A binder for this bacterial single-stranded DNA-binding protein faces a mixed chemical problem: it must cover nonpolar side chains on a set of β-strands while accommodating the acidic, basic and amide groups around them. Every structure and effect described here comes from computational prediction rather than measurement.

Target sequence: MNSMRNRVQLIGHLGRDPECLEIGDRKLVKFSLATDQKFKNAEGEWETITTWHHVVAWGKIASQMEKVLTKGSEIMLEGKISNRSYEDKNGQKRYVSEIEVRDFMLIGYSRA

Starting binder sequence: GLPPEWFAYVRDERGRERRIAESSDLFEAARRAYDYVRRNYSEEEIKRMVFRQESRNGEAEVPLPEMMRNYELKLRLRAQ

Backbone model:
């Protein structure tokens, strides 16, 4: 069990509906998660930095996420960072950084 | 163990906020918050309150009834 060696926890929201796929017999769910950090700038005004994370889930947890997640869902999740590469159609090497979900909870819904 | 990084709060209709749980683990903070609300507030009070959970890596704010319902949903989904 390597949970503590590669573990990330986030609270954030979905900017659009997740992409749900079946690959072979396995369910795959993909989405972008926005995490916001508030800070006070030099003028004393509050600002927000938004970071977008690529999130993937497989199998049973993907099926659970498909049932409950939509655009505007506020969620908490735990996962691991997965960095991988692949070769595109043109033979160019591409790099992808993803968070593979281990666990999640819908917190609420904030669709704008 | 790490110091607490996740903090859960409830806020009443007057805007008074109380920290009700904290943990170095996101889901433990949520569990502790759920348990605290169940022990300390009636359904009528819950209907008028807001839940907030935060850390450096983000925050969420939702009506407290919604958080309570969604935590119970999580328990049902894990049972499947």
């Amino acid at each position: 069990m390597n949970s503590m060696r590669n573990r990330v926890q986030l609270i954030g929201h979905l900017g659009r509906d997740p992409e749900c796929l079946e690959i072979g017999d396995r369910k795959l769910v993909k989405f972008s998660l926005a995490t916001d950090q508030k800070f006070k700038n030099a003028e004393g005004e509050w600002e927000t930095i938004t970071t977008w994370h690529h999130v993937v889930a497989w199998g049973k947890i993907a099926s659970q996420m498909e049932k409950v997640l939509t655009k505007g869902s506020e969620i908490m999740l735990e996962g691991k960072i997965s960095n991988r590469s692949y070769e595109d159609k043109n033979g160019q090497k591409r790099y992808v950084s993803e968070i593979e979900v281990r666990d999640f909870m819908l917190i609420g819904y904030s669709r704008a | 163990g790490l110091p607490p990084e996740w903090f859960a709060y409830v806020r009443d209709e007057r805007g008074r906020e109380r920290r009700i749980a904290e943990s170095s683990d996101l889901f433990e903070a949520a569990r502790r918050a759920y348990d605290y609300v169940r022990r300390n507030y009636s359904e009528e009070e819950i209907k008028r309150m807001v839940f907030r959970q935060e850390s450096r890596n983000g925050e969420a704010e939702v009506p407290l009834p919604e958080m309570m319902r969604n935590y119970e949903l999580k328990l049902r989904l894990r049972a499947q």

At the outset, the binder's first helix lies against the target's I11, M76 and F104, and its third helix runs past M105 and D103. Swaps are always in the binder, and each design is compared with the baseline, the best design so far.

What happens when L26F and A30K in helix 1 are combined with V62P in strand 4 and R78P in helix 3? Predicted binding is far weaker. No reliable complex emerges, so the new contacts are unknown. In the baseline, L26 and A30 rest on the target's M76, V62 lies against its I107, and R78 forms a salt bridge with its D103. Prolines can disrupt strands and helices, but no single swap can be blamed.

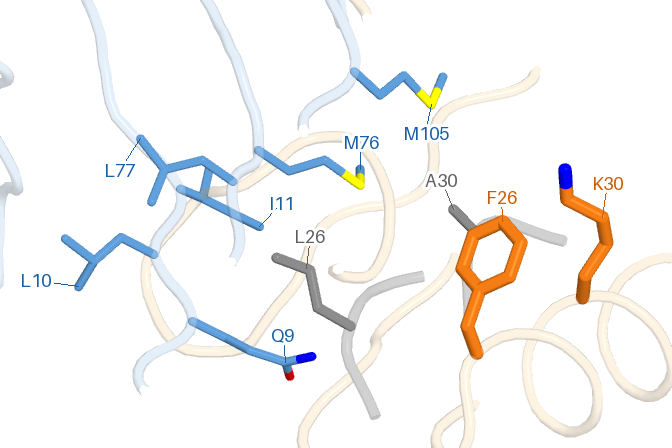
L26F and A30K are laid onto the earlier design's pose near target Q9, I11, M76 and M105, with old side chains gray, new ones orange and target residues blue. Only one of the repeated predictions is pictured each time, with dashes for its possible hydrogen bonds; the description keeps to bonds found in a majority of the models.

How does the binder fare with E59S in strand 4, Y71F and R78Y in helix 3, and Q80Y at its tail? The set is predicted to be deleterious. The salt bridges from E59 to target K38 and from R78 to target D103 disappear, although Y78 hydrogen-bonds to D103. F71 and Y80 only graze their former target partners, M105 and K60. The binder also shifts and loses hydrogen bonds to target Q9, so the cost may be shared.

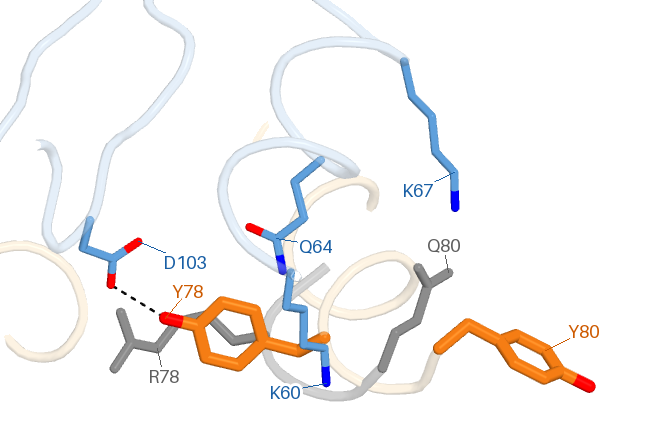
R78Y and Q80Y are shown with target K60, Q64, K67 and D103.

What about A30K paired with R78L? The pair is predicted to diminish binding. K30 reaches the target's M76 and M105, bringing a charge to a nonpolar patch, while leucine cannot keep the arginine's salt bridge to D103. Binder L26 also loses its hold on target Q9. Either swap could be responsible.

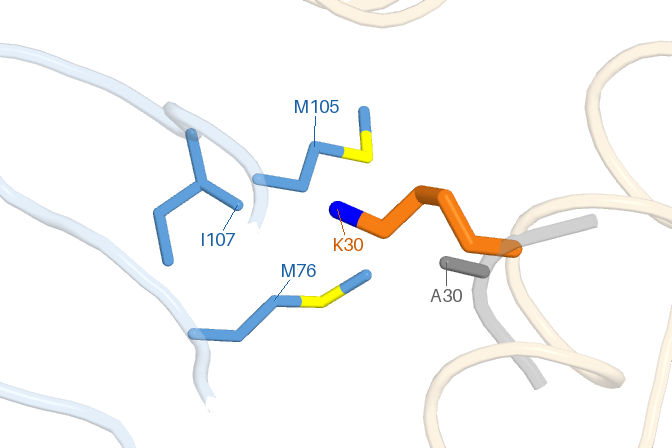
A30K is shown with target M76, M105 and I107.

What does F27E do in helix 1? Predicted binding is weaker. The phenylalanine lies across the target's M76, L77, E78, D103 and F104. Glutamate gives up that packing and sits near the like charge of D103, which suggests that this mix of nonpolar and acidic groups is a poor home for an acid.

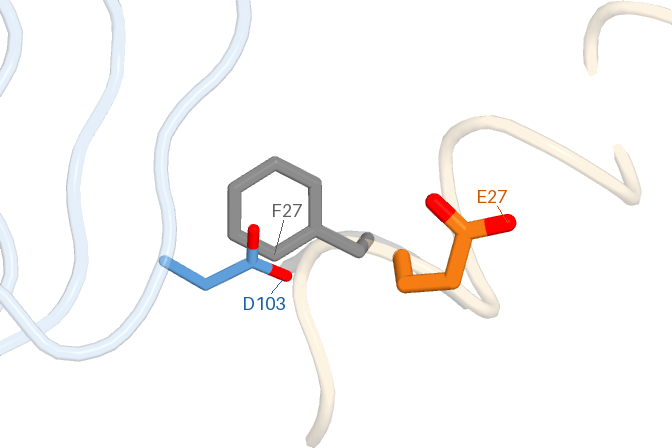
F27E is shown near target D103, with the old binder laid onto the new pose.

Suppose W6Y in strand 1 and D25S in the loop before helix 1 join L77R in helix 3 and Q80R at the tail? Together they are predicted to be deleterious. R77 gains a salt bridge to target D103, but S25 loses the one to target R7. Y6 keeps the target's Q9 and I11 while letting go of L10, and R80 drops the hydrogen bond to target K60. The new charge pair apparently does not offset the losses.

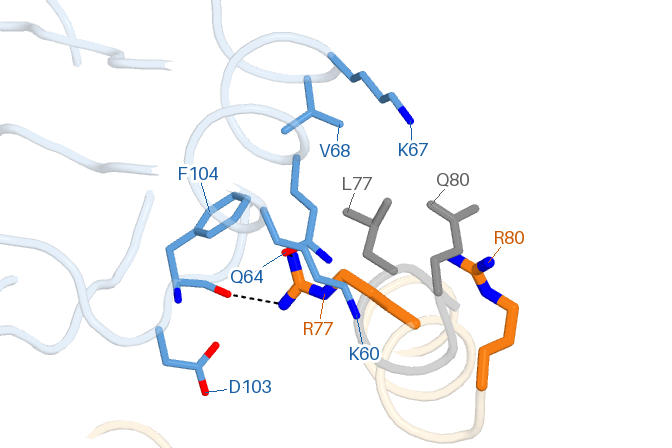
L77R and Q80R are shown with target K60, Q64, K67, V68, D103 and F104.

How does E54Q in strand 3 compare? It is predicted to be neutral. Neither side chain makes lasting contact with the target, which probably explains why removing the charge matters little.

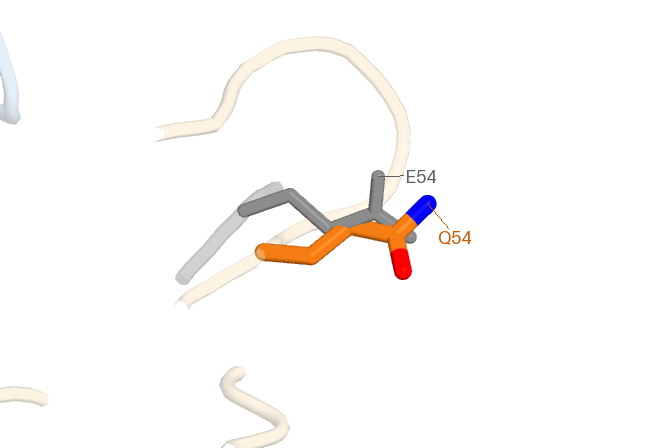
E54Q is shown, with no target residue close enough to be drawn.

What follows from D25G with F27M? This design is predicted to boost binding greatly and becomes the baseline. Glycine surrenders the salt bridge to target R7 but also removes an acid from beside target E78. M27 keeps most of the phenylalanine's partners and adds M105, and the backbones of binder residues 26 and 27 now hydrogen-bond to E78. A flexible side chain may let the helix settle better, though this design cannot separate the two swaps.

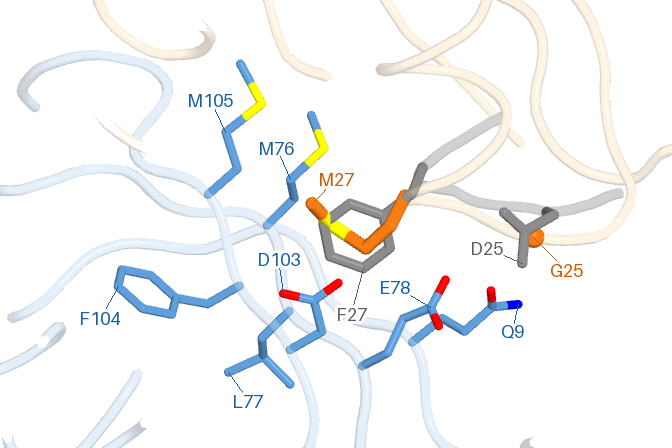
F27M and D25G are shown with target Q9, M76, E78, D103, F104 and M105.

What is the effect of E28Q in helix 1 with L77K in helix 3? Predicted binding falls sharply, and the model finds no dependable placement. Beforehand, binder E28 only brushes target E78, while binder L77 rests on target Q64 and K67. A lysine there might be repelled by K67, but that remains a guess.

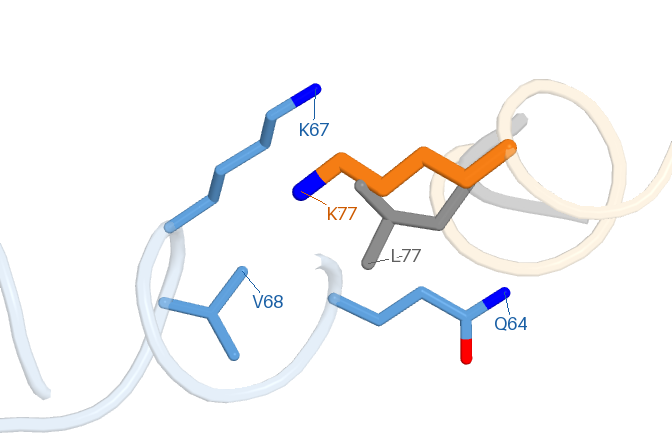
L77K is shown with target Q64, K67 and V68.

And Q53I, in strand 3? The swap is predicted to be beneficial and is carried forward. Both residues touch the target's M76, so no new partner explains the gain. Isoleucine plausibly offers methionine a better nonpolar surface than an amide does, and its branched side chain suits a strand.

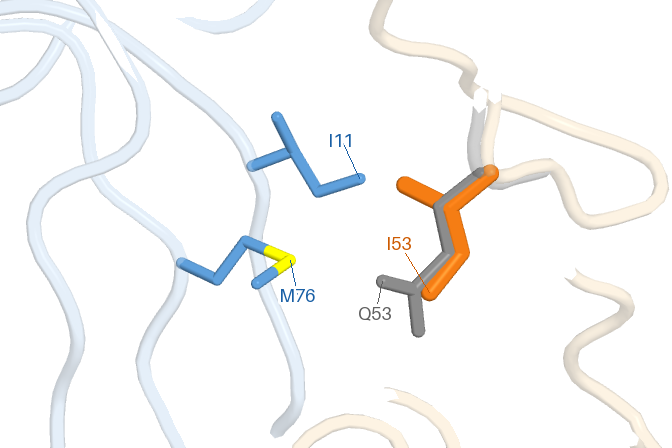
Q53I is shown with target I11 and M76.

Where do R18V in strand 2 and M27L lead? Predicted binding is essentially unchanged, and the baseline stays. Position 18 has no steady target partner before or after. L27 keeps the methionine's packing except on target M105, so the two aliphatic side chains seem roughly equivalent here.

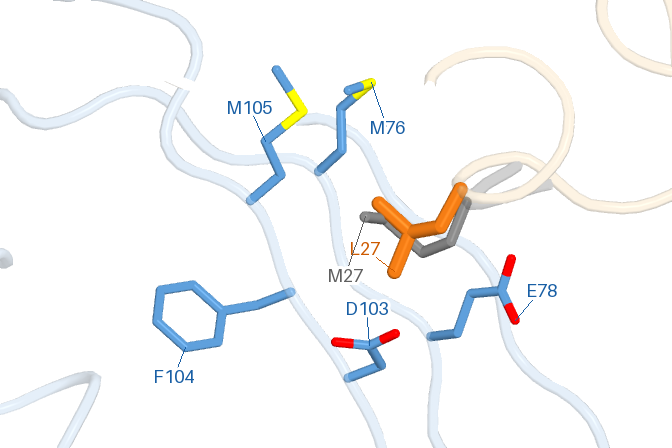
M27L is shown with target M76, E78, D103, F104 and M105.

How does the interface respond to A30E? It is predicted to be strongly deleterious. The alanine sits lightly against the target's M76 and M105, and with glutamate no convincing complex forms. A larger, charged group probably fits badly beside these methionines, consistent with the weaker predictions for both designs carrying K30.

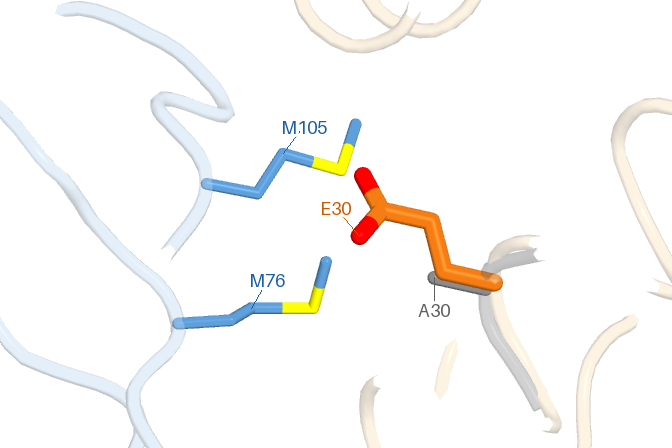
A30E is laid onto the earlier design's pose beside target M76 and M105.

What comes of W6F together with M27H? Predicted binding is much weaker. The binder moves, F6 trades the target's I11 for M76 and E78, and H27 retains only D103 of the methionine's partners. Backbone hydrogen bonds from binder S24 and L26 to target Q9 also vanish. A polar ring may cover this patch poorly, but the smaller ring at position 6 could contribute too.

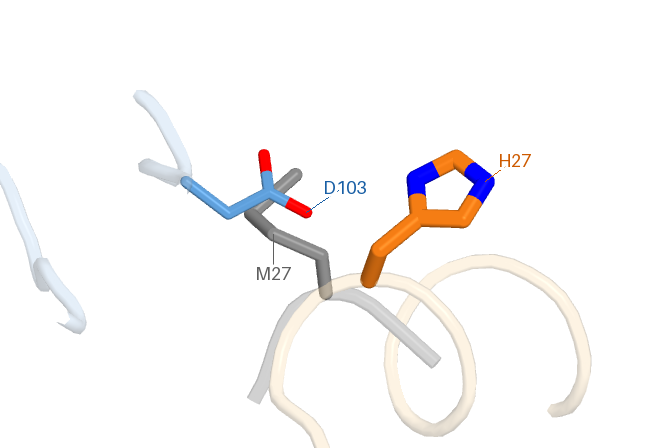
M27H is shown near target D103, with the old binder laid onto the new pose.

What if L26I, M27L and R38K in helix 1 accompany G58A in strand 4? The combination is predicted to boost binding, and all four swaps enter the baseline. I26 keeps the leucine's contacts and adds packing on target E78, while L27 adds target L77 to the methionine's set. Binder A30 settles onto M76, A58 grazes target I11, and position 38 stays clear of the target. A snugger fit at the start of helix 1 is a reasonable inference, with no one swap earning the credit.

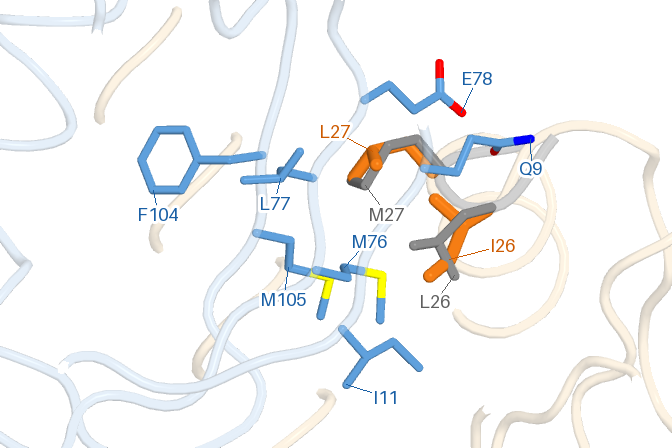
M27L and L26I are shown with target Q9, I11, M76, L77, E78, F104 and M105.

What does L27F, restoring the starting residue, do now? It is predicted to diminish binding. The ring touches the same target residues as leucine, but its backbone hydrogen bond to E78 is missing and binder A30 lifts off M76. The rigid ring may keep the helix from seating as closely.

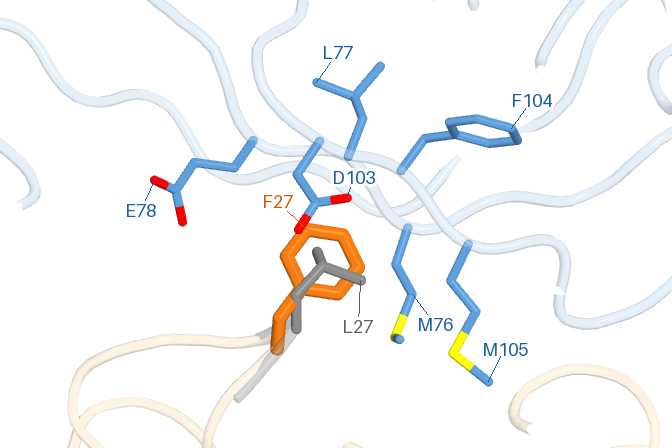
L27F is shown with target M76, L77, E78, D103, F104 and M105.

How does V62W in strand 4 turn out? The swap is predicted to be neutral and is not kept. Tryptophan still lies on the target's I107 and adds a hydrogen bond to its backbone, but binder A30 and I53 lose contact with M76. Gains and losses may cancel.

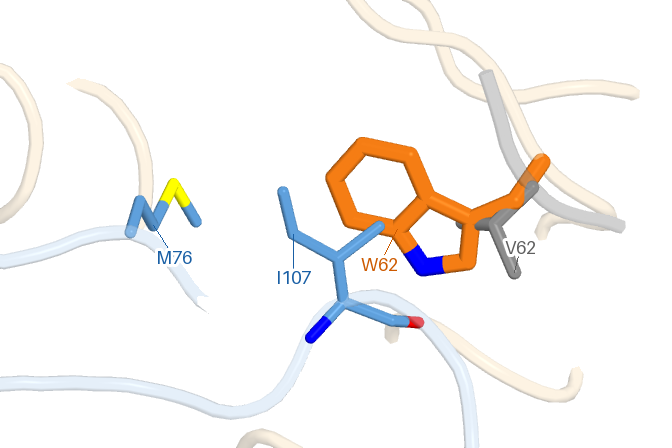
V62W is shown with target M76 and I107.

What about G25D, which returns the loop's aspartate? Predicted binding holds steady, and glycine stays. Aspartate regains the salt bridge to target R7 but again sits near E78, so attraction and repulsion may balance. This hints that the earlier large gain owed more to F27M than to D25G, although the background has since changed.

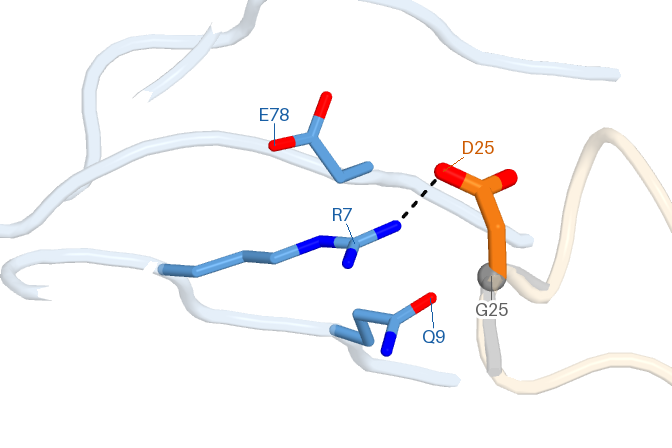
G25D is shown with target R7, Q9 and E78.

What happens with W6E in strand 1? Predicted binding is weaker. Tryptophan covers the target's Q9 and I11, whereas glutamate scarcely reaches Q9, and binder S24 loses its backbone hydrogen bond to that residue. The broad ring probably both shields I11 and steadies the neighboring contacts.

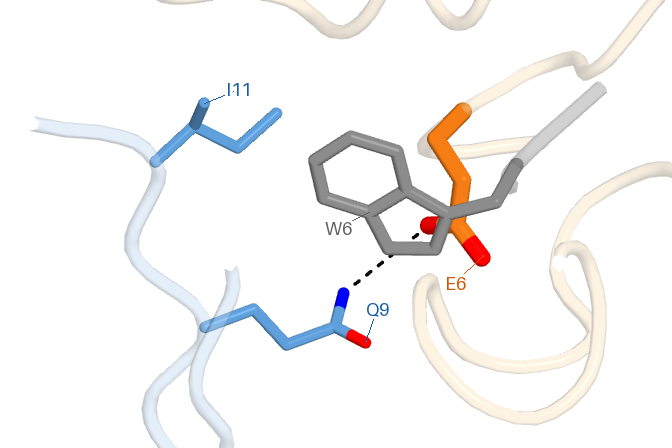
W6E is shown with target Q9 and I11.

The best design overall carries D25G, L26I, F27L, R38K, Q53I and G58A. Its interface is modelled with confidence, and its predicted binding is far stronger than that of the starting binder.

Final binder sequence: GLPPEWFAYVRDERGRERRIAESSGILEAARRAYDYVKRNYSEEEIKRMVFRIESRNAEAEVPLPEMMRNYELKLRLRAQ

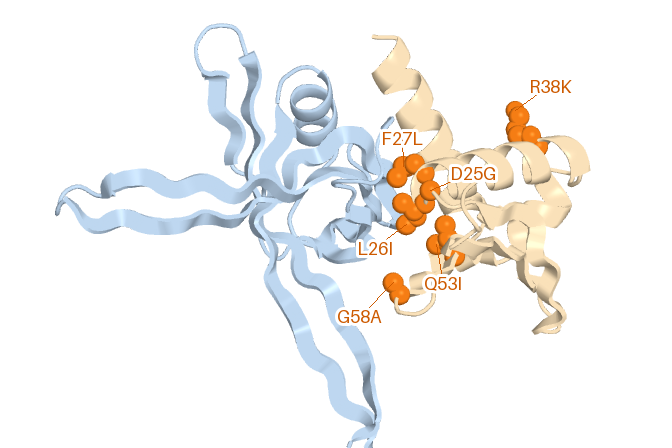
The final complex is shown with the target pale blue, the binder pale orange and the side chains that differ from the start as orange spheres.

The predictions favor a compact nonpolar cluster around the target's M76: isoleucine or leucine at binder position 26, leucine or methionine at 27, a small alanine at 30 and isoleucine at 53. Backbone hydrogen bonds from the start of helix 1 to the target's Q9 and E78 accompany this fit, and tryptophan at binder position 6 covers Q9 and I11. In helix 3, the favored designs keep L77 against the target's helix and both K74 and R78 paired with target D103, though none of these was tested alone. Binder positions 25, 54 and 62 tolerate the single swaps tried. The predictions argue against an acid at 6, 27 or 30 and against phenylalanine in place of leucine at 27, with less certain warnings about lysine at 30 or 77, histidine at 27 and prolines within strands or helices.